# Minibinder mutations against the ring-hydroxylating dioxygenase beta subunit

Target, a bacterial ring-hydroxylating dioxygenase subunit beta: MIETQGLTRAEAEDFLYREARLLDDRRLDDWLGLFTDDAHYWIPTGVGIDPNEETQLVYDDRAQLEDRVWQAQQPRRHAQSPPSATAHLISNVMVEPATDGELSVCSSFVVYEVRKTQSVNDEQRSFAGRYEHRLRRVDGHLRIVLKKIWLINRDLPIYNLTFLV

Starting design, a 70-residue minibinder: MIEEFSEEIYYNGRDYLIEFTLYERKGRLLYEADVYEYDDGEDKYKNIDEVRTTKSFEQLLALVYRFIFR

Backbone model:
């Protein structure tokens, strides 16, 4: 018999902070390794799309997420700008009741991004919202089955996300 | 890399150059655009945005056009 495989808030926080560190250090292959083979990466948007519908402009299955990681790792063909520098800040971590052998964690986030272009000044952007992580234990390790990202401006036009959120 | 092409747009007194790159990876297409704006003072195009998506060419265009026509 396996117990509910409950998740403490401390354990959830450790996982989320490690994920954020991987993204900020651009350890994208390690970050991708946190996802299960059946995982999805989902950023709902409100531009012409009903928030209650499951179809969104960013809804990657595992293969599409692998492509997104690969793309993020490529140098820009016609620019000599470095990749964006980011800082992911995670807070308000809440562990939800488990369902169907999956654990659920909700949190708030802010990502600060500095983009370099050929312009005179670096571009700074910030993105804020809520995460929903659905997790599964696989051989004793937490893995992401779903990462859902609710931007607080999701009813605005699609943003050019040059980094993984 | 499968295909490269470009588009020039004049809007609101500004000259833009968009350089599109389409890649194939594992049987799927990936989409990129580098957006340039002509700088009259330096008499050259300067890169002002980079757009990448794995979704579709239509999404790439929407992102680029939203940026240019903002």
């Amino acid at each position: 018999m396996i117990e509910t495989q409950g998740l403490t808030r401390a354990e959830a926080e450790d996982f989320l902070y490690r994920e954020a560190r991987l993204l900020d250090d651009r350890r994208l292959d390690d970050w991708l390794g946190l996802f299960t083979d059946d995982a999805h990466y989902w950023i709902p948007t409100g531009v012409g799309i009903d928030p209650n519908e499951e179809t969104q402009l960013v809804y990657d299955d595992r293969a599409q997420l692998e492509d997104r990681v690969w793309q993020a790792q490529q140098p820009r063909r016609h620019a000599q700008s470095p990749p964006s520098a980011t800082a992911h800040l995670i807070s308000n971590v809440m562990v939800e009741p488990a369902t169907d052998g999956e654990l659920s964690v909700c949190s708030s986030f802010v990502v600060y991004e500095v983009r370099k272009t050929q312009s005179v000044n670096d571009e700074q952007r910030s993105f804020a919202g809520r995460y929903e992580h659905r997790l599964r234990r696989v051989d004793g390790h937490l893995r992401i089955v779903l990462k859902k990202i609710w931007l607080i401006n999701r009813d605005l036009p699609i943003y050019n996300l040059t980094f993984l959120v | 890399m499968i295909e490269e092409f470009s588009e020039e747009i004049y809007y609101n007194g500004r000259d833009y150059l968009i350089e599109f790159t389409l890649y194939e990876r594992k049987g799927r297409l990936l989409y990129e655009a580098d957006v340039y704006e002509y700088d009259d003072g330096e008499d050259k195009y300067k890169n002002i945005d980079e757009v990448r998506t794995t979704k579709s060419f239509e999404q790439l265009l929407a992102l680029v056009y939203r940026f240019i026509f903002r």

The site on the target includes a helix bearing Q64, D67, R68, W70 and Q71, followed by a basic loop with R76 and R77. Around these lie the target strand containing Y59 and D60, and the stretches R115–Q118 and P157–T162. The binder meets this surface mainly with its four strands. Every structure and binding outcome here is a computed prediction, with no experimental measurement behind it.

## Round 1: E19→L/R28→I

E19→L/R28→I is predicted to be highly detrimental to binding relative to the starting design, which is kept. Originally, E19 on binder strand 2 hydrogen-bonds to target H78, and R28 on strand 3 forms a salt bridge with target D67. Aliphatic side chains can supply neither interaction, a plausible cause, but the variant cannot be placed reliably on the target and neither mutation is tested alone.

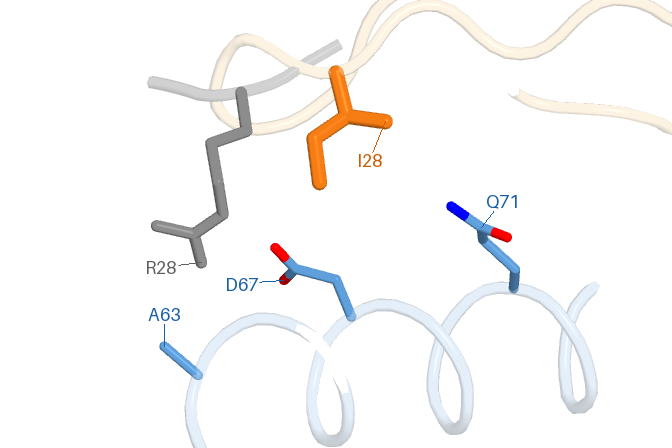
R28→I near target A63, D67 and Q71, with the old side chain in gray, the new one in orange and target residues in blue. In every panel, a dashed line is a polar contact in that particular model; the description keeps to bonds found in a majority of the models.

## Round 2: M1→L/E4→L/I48→D

By the model's reckoning, the M1→L/E4→L/I48→D variant is about as good a binder as the starting design, and it is not adopted. On binder strand 1, L4 gives up the salt bridge that E4 makes with target R77, suggesting that this pairing is dispensable. Binder position 48 merely trades a glancing contact with target T117 for one with R115, and position 1 stays unengaged.

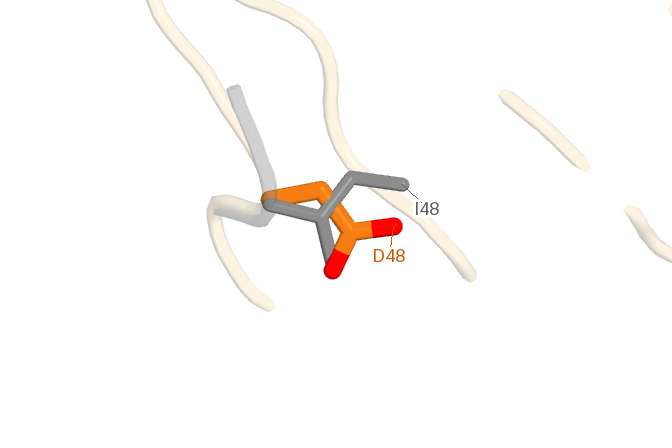
I48→D, with the old binder overlaid on the new pose and no target residue near enough to show.

## Round 3: K26→Y/N47→D/E50→D

In this model, K26→Y/N47→D/E50→D appears to leave binding little changed, so the starting design stands. On binder strand 4, D47 adds a salt bridge to target R76 and a hydrogen bond to target S81. The shorter acid at binder position 50 pairs with target R115 instead of R76, and its backbone bond to target N160 disappears. Binder loop residue Y26 finds no lasting partner. Gains and losses may cancel.

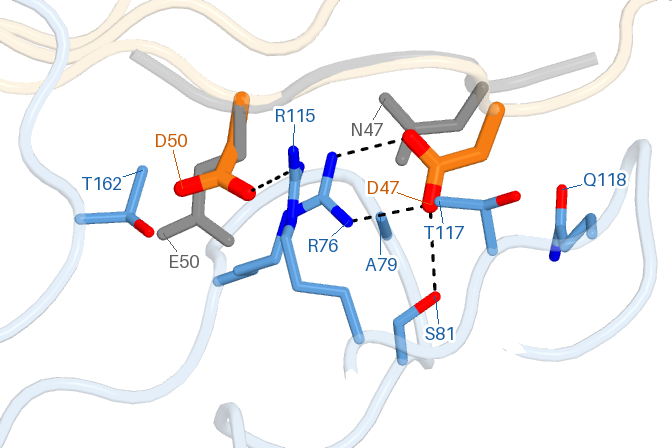
N47→D/E50→D among target R76, S81, R115 and Q118.

## Round 4: K46→V/R52→V

The computed verdict on K46→V/R52→V is improved binding, and both strand 4 mutations are carried forward. Binder V52 still rests against target Q71 and adds a backbone hydrogen bond to target R68, while V46 loses the lysine's hold on target Q118. Elsewhere, binder Y23 settles against target W70.

Valine suits a strand, and shedding positive charge may ease the approach to an arginine-rich surface. The gain cannot be assigned to either mutation alone.

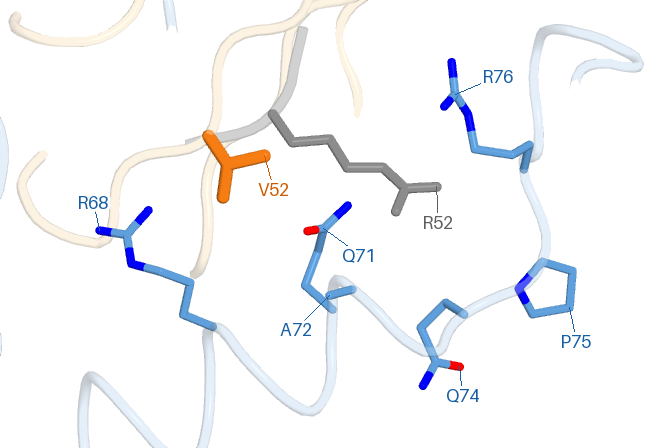
R52→V beside target R68, Q71 and R76.

## Round 5: T21→D/E50→N

T21→D/E50→N is predicted to be roughly neutral for binding relative to the best design so far, and is set aside. D21 on binder strand 2 gains a salt bridge with target R77. Binder N50 loses the one that E50 makes with target R76, but remains against target T162. One ion pair may simply offset the other.

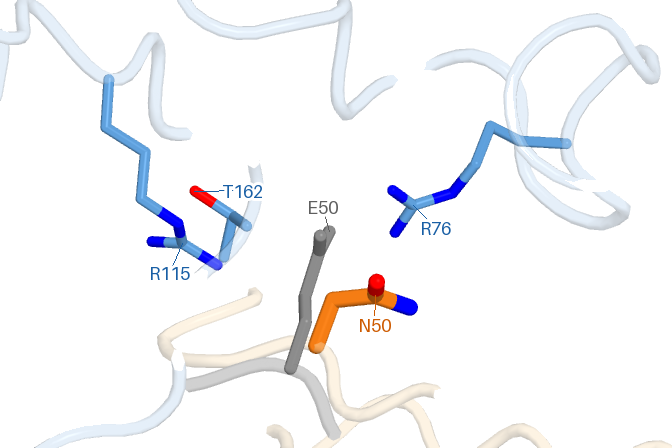
E50→N with target R76, R115 and T162.

## Round 6: N47→F/D49→A/E50→M

By the model's reckoning, the N47→F/D49→A/E50→M variant is a stronger binder than the best design so far, and takes its place. Binder position 47 exchanges a hydrogen bond to target R115 for packing against target S81. Binder A49 stays against target N160 without the aspartate's hydrogen bond, and M50 stays against target T162 without the salt bridge to target R76.

Strand 4 thus loses polar interactions. Nonpolar side chains may cost less to bury here, since they have no tightly held water to shed, although their individual shares are unknown.

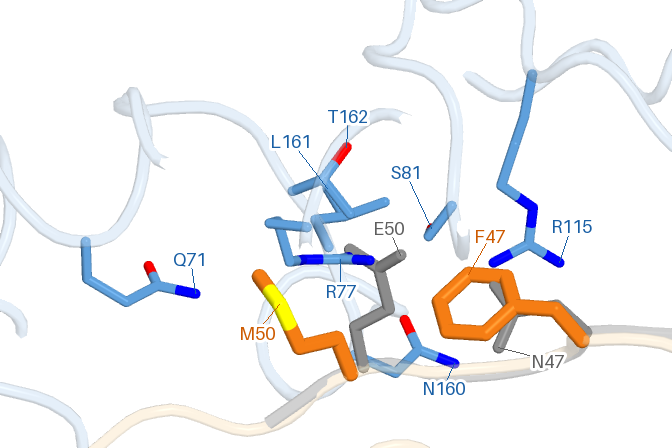
N47→F/E50→M with target S81, R115, N160 and T162.

## Round 7: Y23→W/R25→H

In this model, Y23→W/R25→H appears to leave the binder better at binding the target, and both strand 2 mutations are kept. Binder W23 loses the tyrosine's hydrogen bond to target R76 but covers target Q74 as well as W70. Binder H25 lies against target D67 and W70 as the arginine does, with a hydrogen bond to D67 replacing the salt bridge.

Binder K26 also gains a salt bridge to target E66, and binder D34 a hydrogen bond to target Q80. The broad indole and compact imidazole may together fit the target helix more closely.

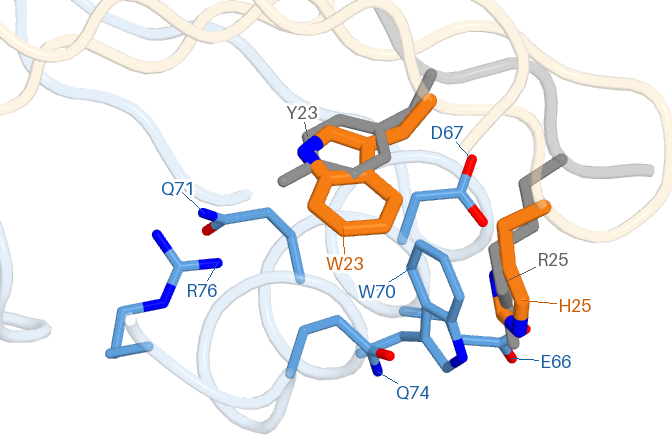
Y23→W/R25→H facing target E66, D67, W70 and Q74.

## Round 8: L22→I/Q59→N

The predicted verdict on L22→I/Q59→N is essentially unchanged binding, and the pair is dropped. Binder position 22 has no persistent target contact with either side chain. On the binder helix, Q59 only grazes the target, whereas N59 hydrogen-bonds to the backbone of target E54. Such a bond may be worth little more than one to water.

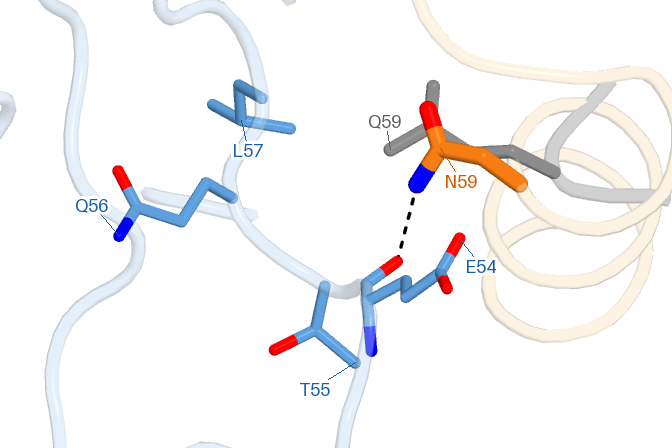
Q59→N near target E54, T55, Q56 and L57.

## Round 9: L30→Y/M50→L/R70→M

L30→Y/M50→L/R70→M is expected to be severely detrimental to binding relative to the best design so far, and is discarded. Beforehand, binder L30 sits against target D67 and Q71, binder M50 lies along target R76 and T162, and the binder's terminal R70 has no stable partner.

The variant yields no trustworthy complex, so new contacts cannot explain the result. Tyrosine might crowd the target helix, or branched leucine might fit less well than flexible methionine.

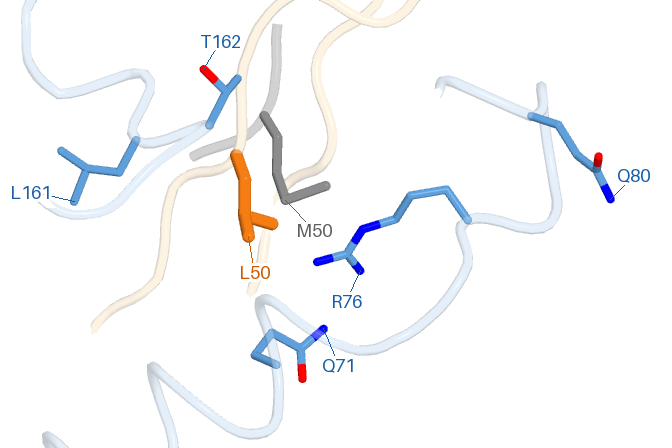
M50→L with target R76, Q80, L161 and T162.

## Round 10: E32→N/E42→M/T54→Y

By the model's reckoning, the E32→N/E42→M/T54→Y variant is a much weaker binder than the best design so far, and is not kept. On binder strand 3, E32 hydrogen-bonds to target Q71 and pairs with target R76; the shorter, neutral N32 does neither. In the binder loops, Y54 loses the threonine's hydrogen bond to target D60 and spreads over target Q64, D67 and R68, while M42 leans on target Q118. The added contacts apparently cannot replace the lost polar ones.

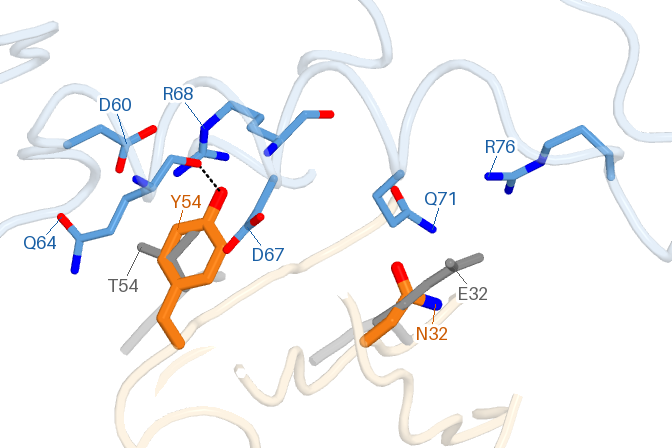
E32→N/T54→Y with target D60, Q64, R68, Q71 and R76.

## Round 11: L30→I/K44→R

In this model, L30→I/K44→R appears to leave the binder about equally good at binding, and the best design so far stands. Binder I30 retains contact with target D67 and Q71 and also reaches W70, while binder H25 loses its packing against target D67. Binder position 44 only skims target Q118 either way. These conservative swaps seem tolerated.

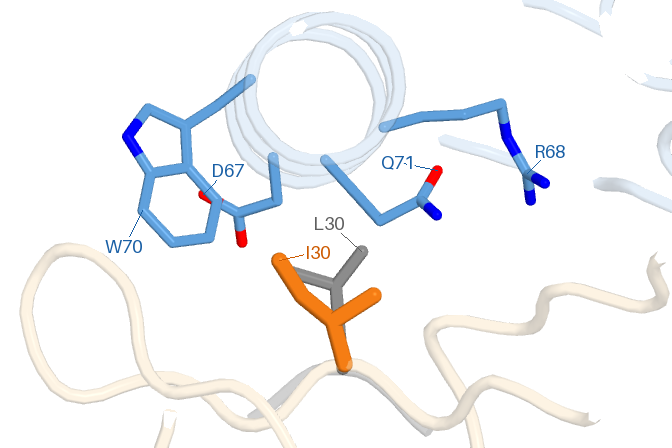
L30→I against target D67, R68, W70 and Q71.

## Round 12: Y36→F/A62→N

The modelled verdict on Y36→F/A62→N is much the same binding, and neither mutation is retained. Without the hydroxyl, F36 on binder strand 3 cannot hydrogen-bond to target Q80, but its ring nestles against target H78 and Q80. The hydroxyl therefore looks optional. Position 62 on the binder helix remains unengaged.

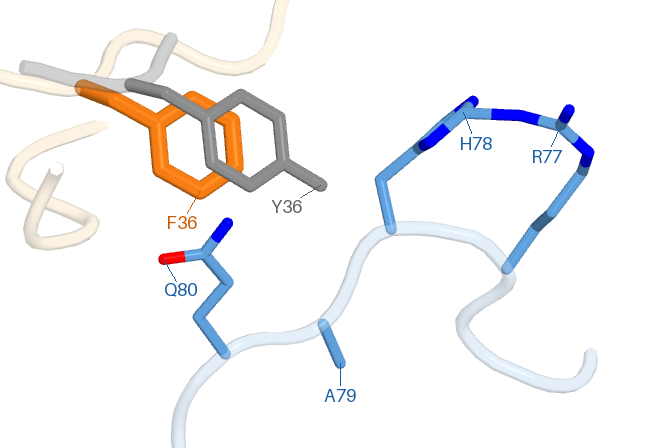
Y36→F beside target R77, H78, A79 and Q80.

## Round 13: E32→Q/K55→Y

Against the best design so far, the E32→Q/K55→Y variant loses on predicted affinity and is set aside. Binder Q32 keeps the hydrogen bond to target Q71 but lacks the charge to pair with target R76. Binder loop residue Y55 preserves the lysine's packing and hydrogen bonding with target Y59, while binder D34 loses its bond to target Q80. The missing salt bridge is a plausible cause, consistent with round 10, though neither round isolates it.

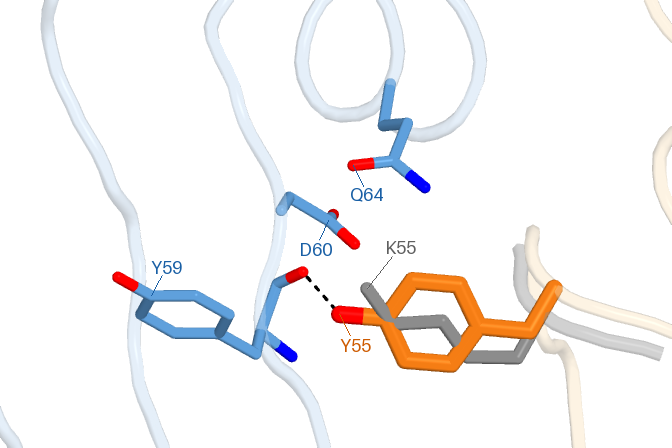
K55→Y near target Y59, D60 and Q64.

## Round 14: E24→Y/T54→R/K55→M

E24→Y/T54→R/K55→M is predicted to be strongly detrimental to binding relative to the best design so far, and is discarded. Binder R54 gains a salt bridge with target D67 but gives up the hydrogen bond to target D60. Binder M55 lets go of target Y59, and binder R28 no longer lies against target A63 and D67. Binder position 24 only brushes target W70 in either form. The loop changes may unseat this end of the interface despite the new ion pair.

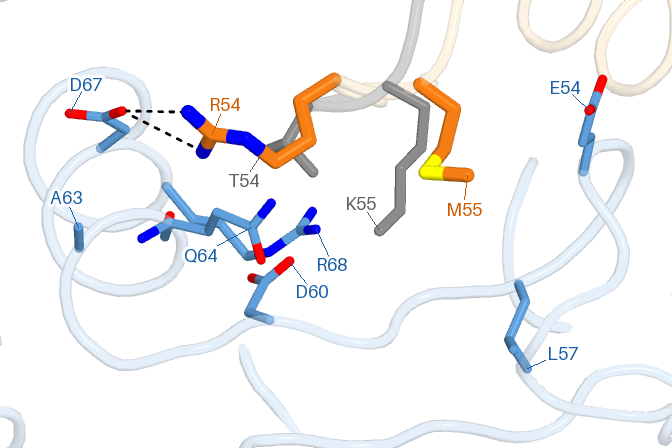
T54→R/K55→M with target D60, A63, Q64 and D67.

## Round 15: H25→D/R70→E

By the model's reckoning, the H25→D/R70→E variant is a far weaker binder than the best design so far, and is dropped. Binder H25 hydrogen-bonds to target D67 and touches target W70, whereas binder R70 has no regular contact to lose. An aspartate at 25 would remove the ring and bring negative charge near target E66 and D67. Repulsion is only an inference, as the variant has no dependable placement.

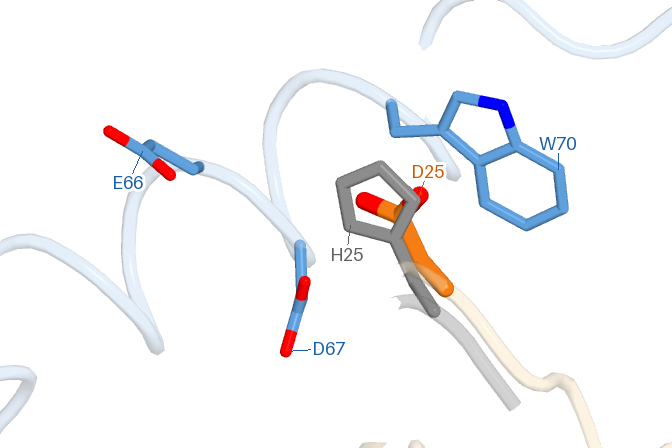
H25→D near target E66, D67 and W70.

## Round 16: R28→Y/V46→L/T54→H

In this model, R28→Y/V46→L/T54→H appears to leave the binder much worse at binding the target, so it is not adopted. Binder Y28 loses the arginine's salt bridge to target D67, and L46 loses the contact that V46 now makes with target Q118. Binder H54 engages target Q64 and D67 but no longer bonds to D60. The losses at 28 and 54 echo earlier rounds, and either could contribute.

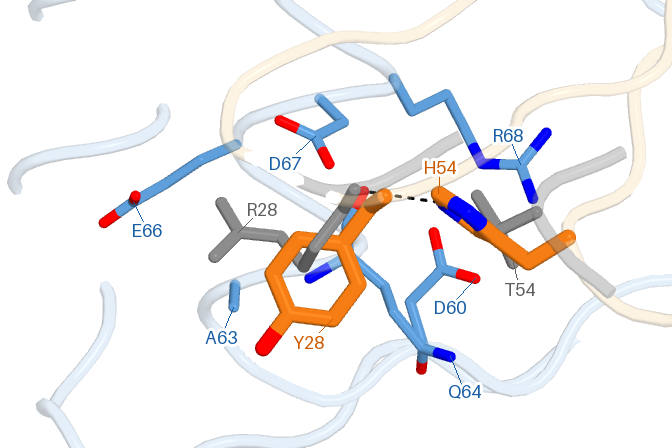
R28→Y/T54→H with target D60, A63, Q64 and D67.

## The resulting design

The best design overall comes from round 7 and carries Y23→W/R25→H/K46→V/N47→F/D49→A/E50→M/R52→V. It is predicted to bind far better than the starting design, and its interface is modelled with confidence.

Final sequence: MIEEFSEEIYYNGRDYLIEFTLWEHKGRLLYEADVYEYDDGEDKYVFIAMVVTTKSFEQLLALVYRFIFR

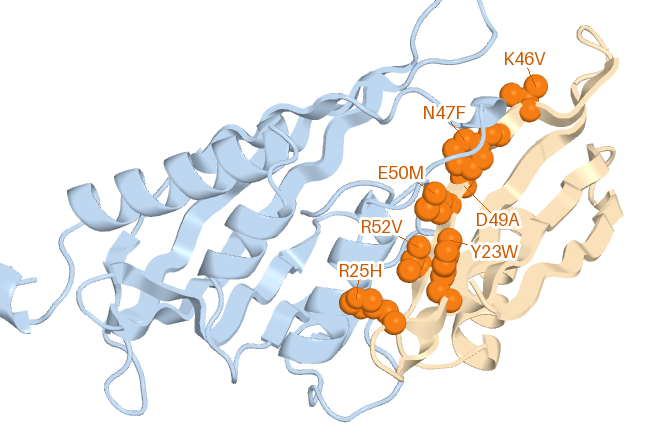
The whole final complex, with the target in pale blue, the binder in pale orange and side chains that differ from the start as orange spheres.

## What this target wants from a binder

Along the target helix, the predictions favor ring side chains at binder positions 23 and 25, with tryptophan and histidine together covering target W70. They also favor R28 paired with target D67, and leucine or isoleucine at binder position 30. Binder E32 supplies an acid for target R76, while either tyrosine or phenylalanine serves at position 36.

On binder strand 4, the preference is for the nonpolar set V46, F47, A49, M50 and V52. In the following loop, it is for a small hydrogen-bonding threonine at 54, facing target D60, and for K55 against target Y59.

The predictions argue against bulky residues at binder position 54, an acid at 25, and removing the charge at 28 or 32. Tyrosine at 30 combined with leucine at 50 is also suspect, and extra salt bridges alone are no sign of better predicted binding. Because every round changes several residues, each single-position preference remains an inference.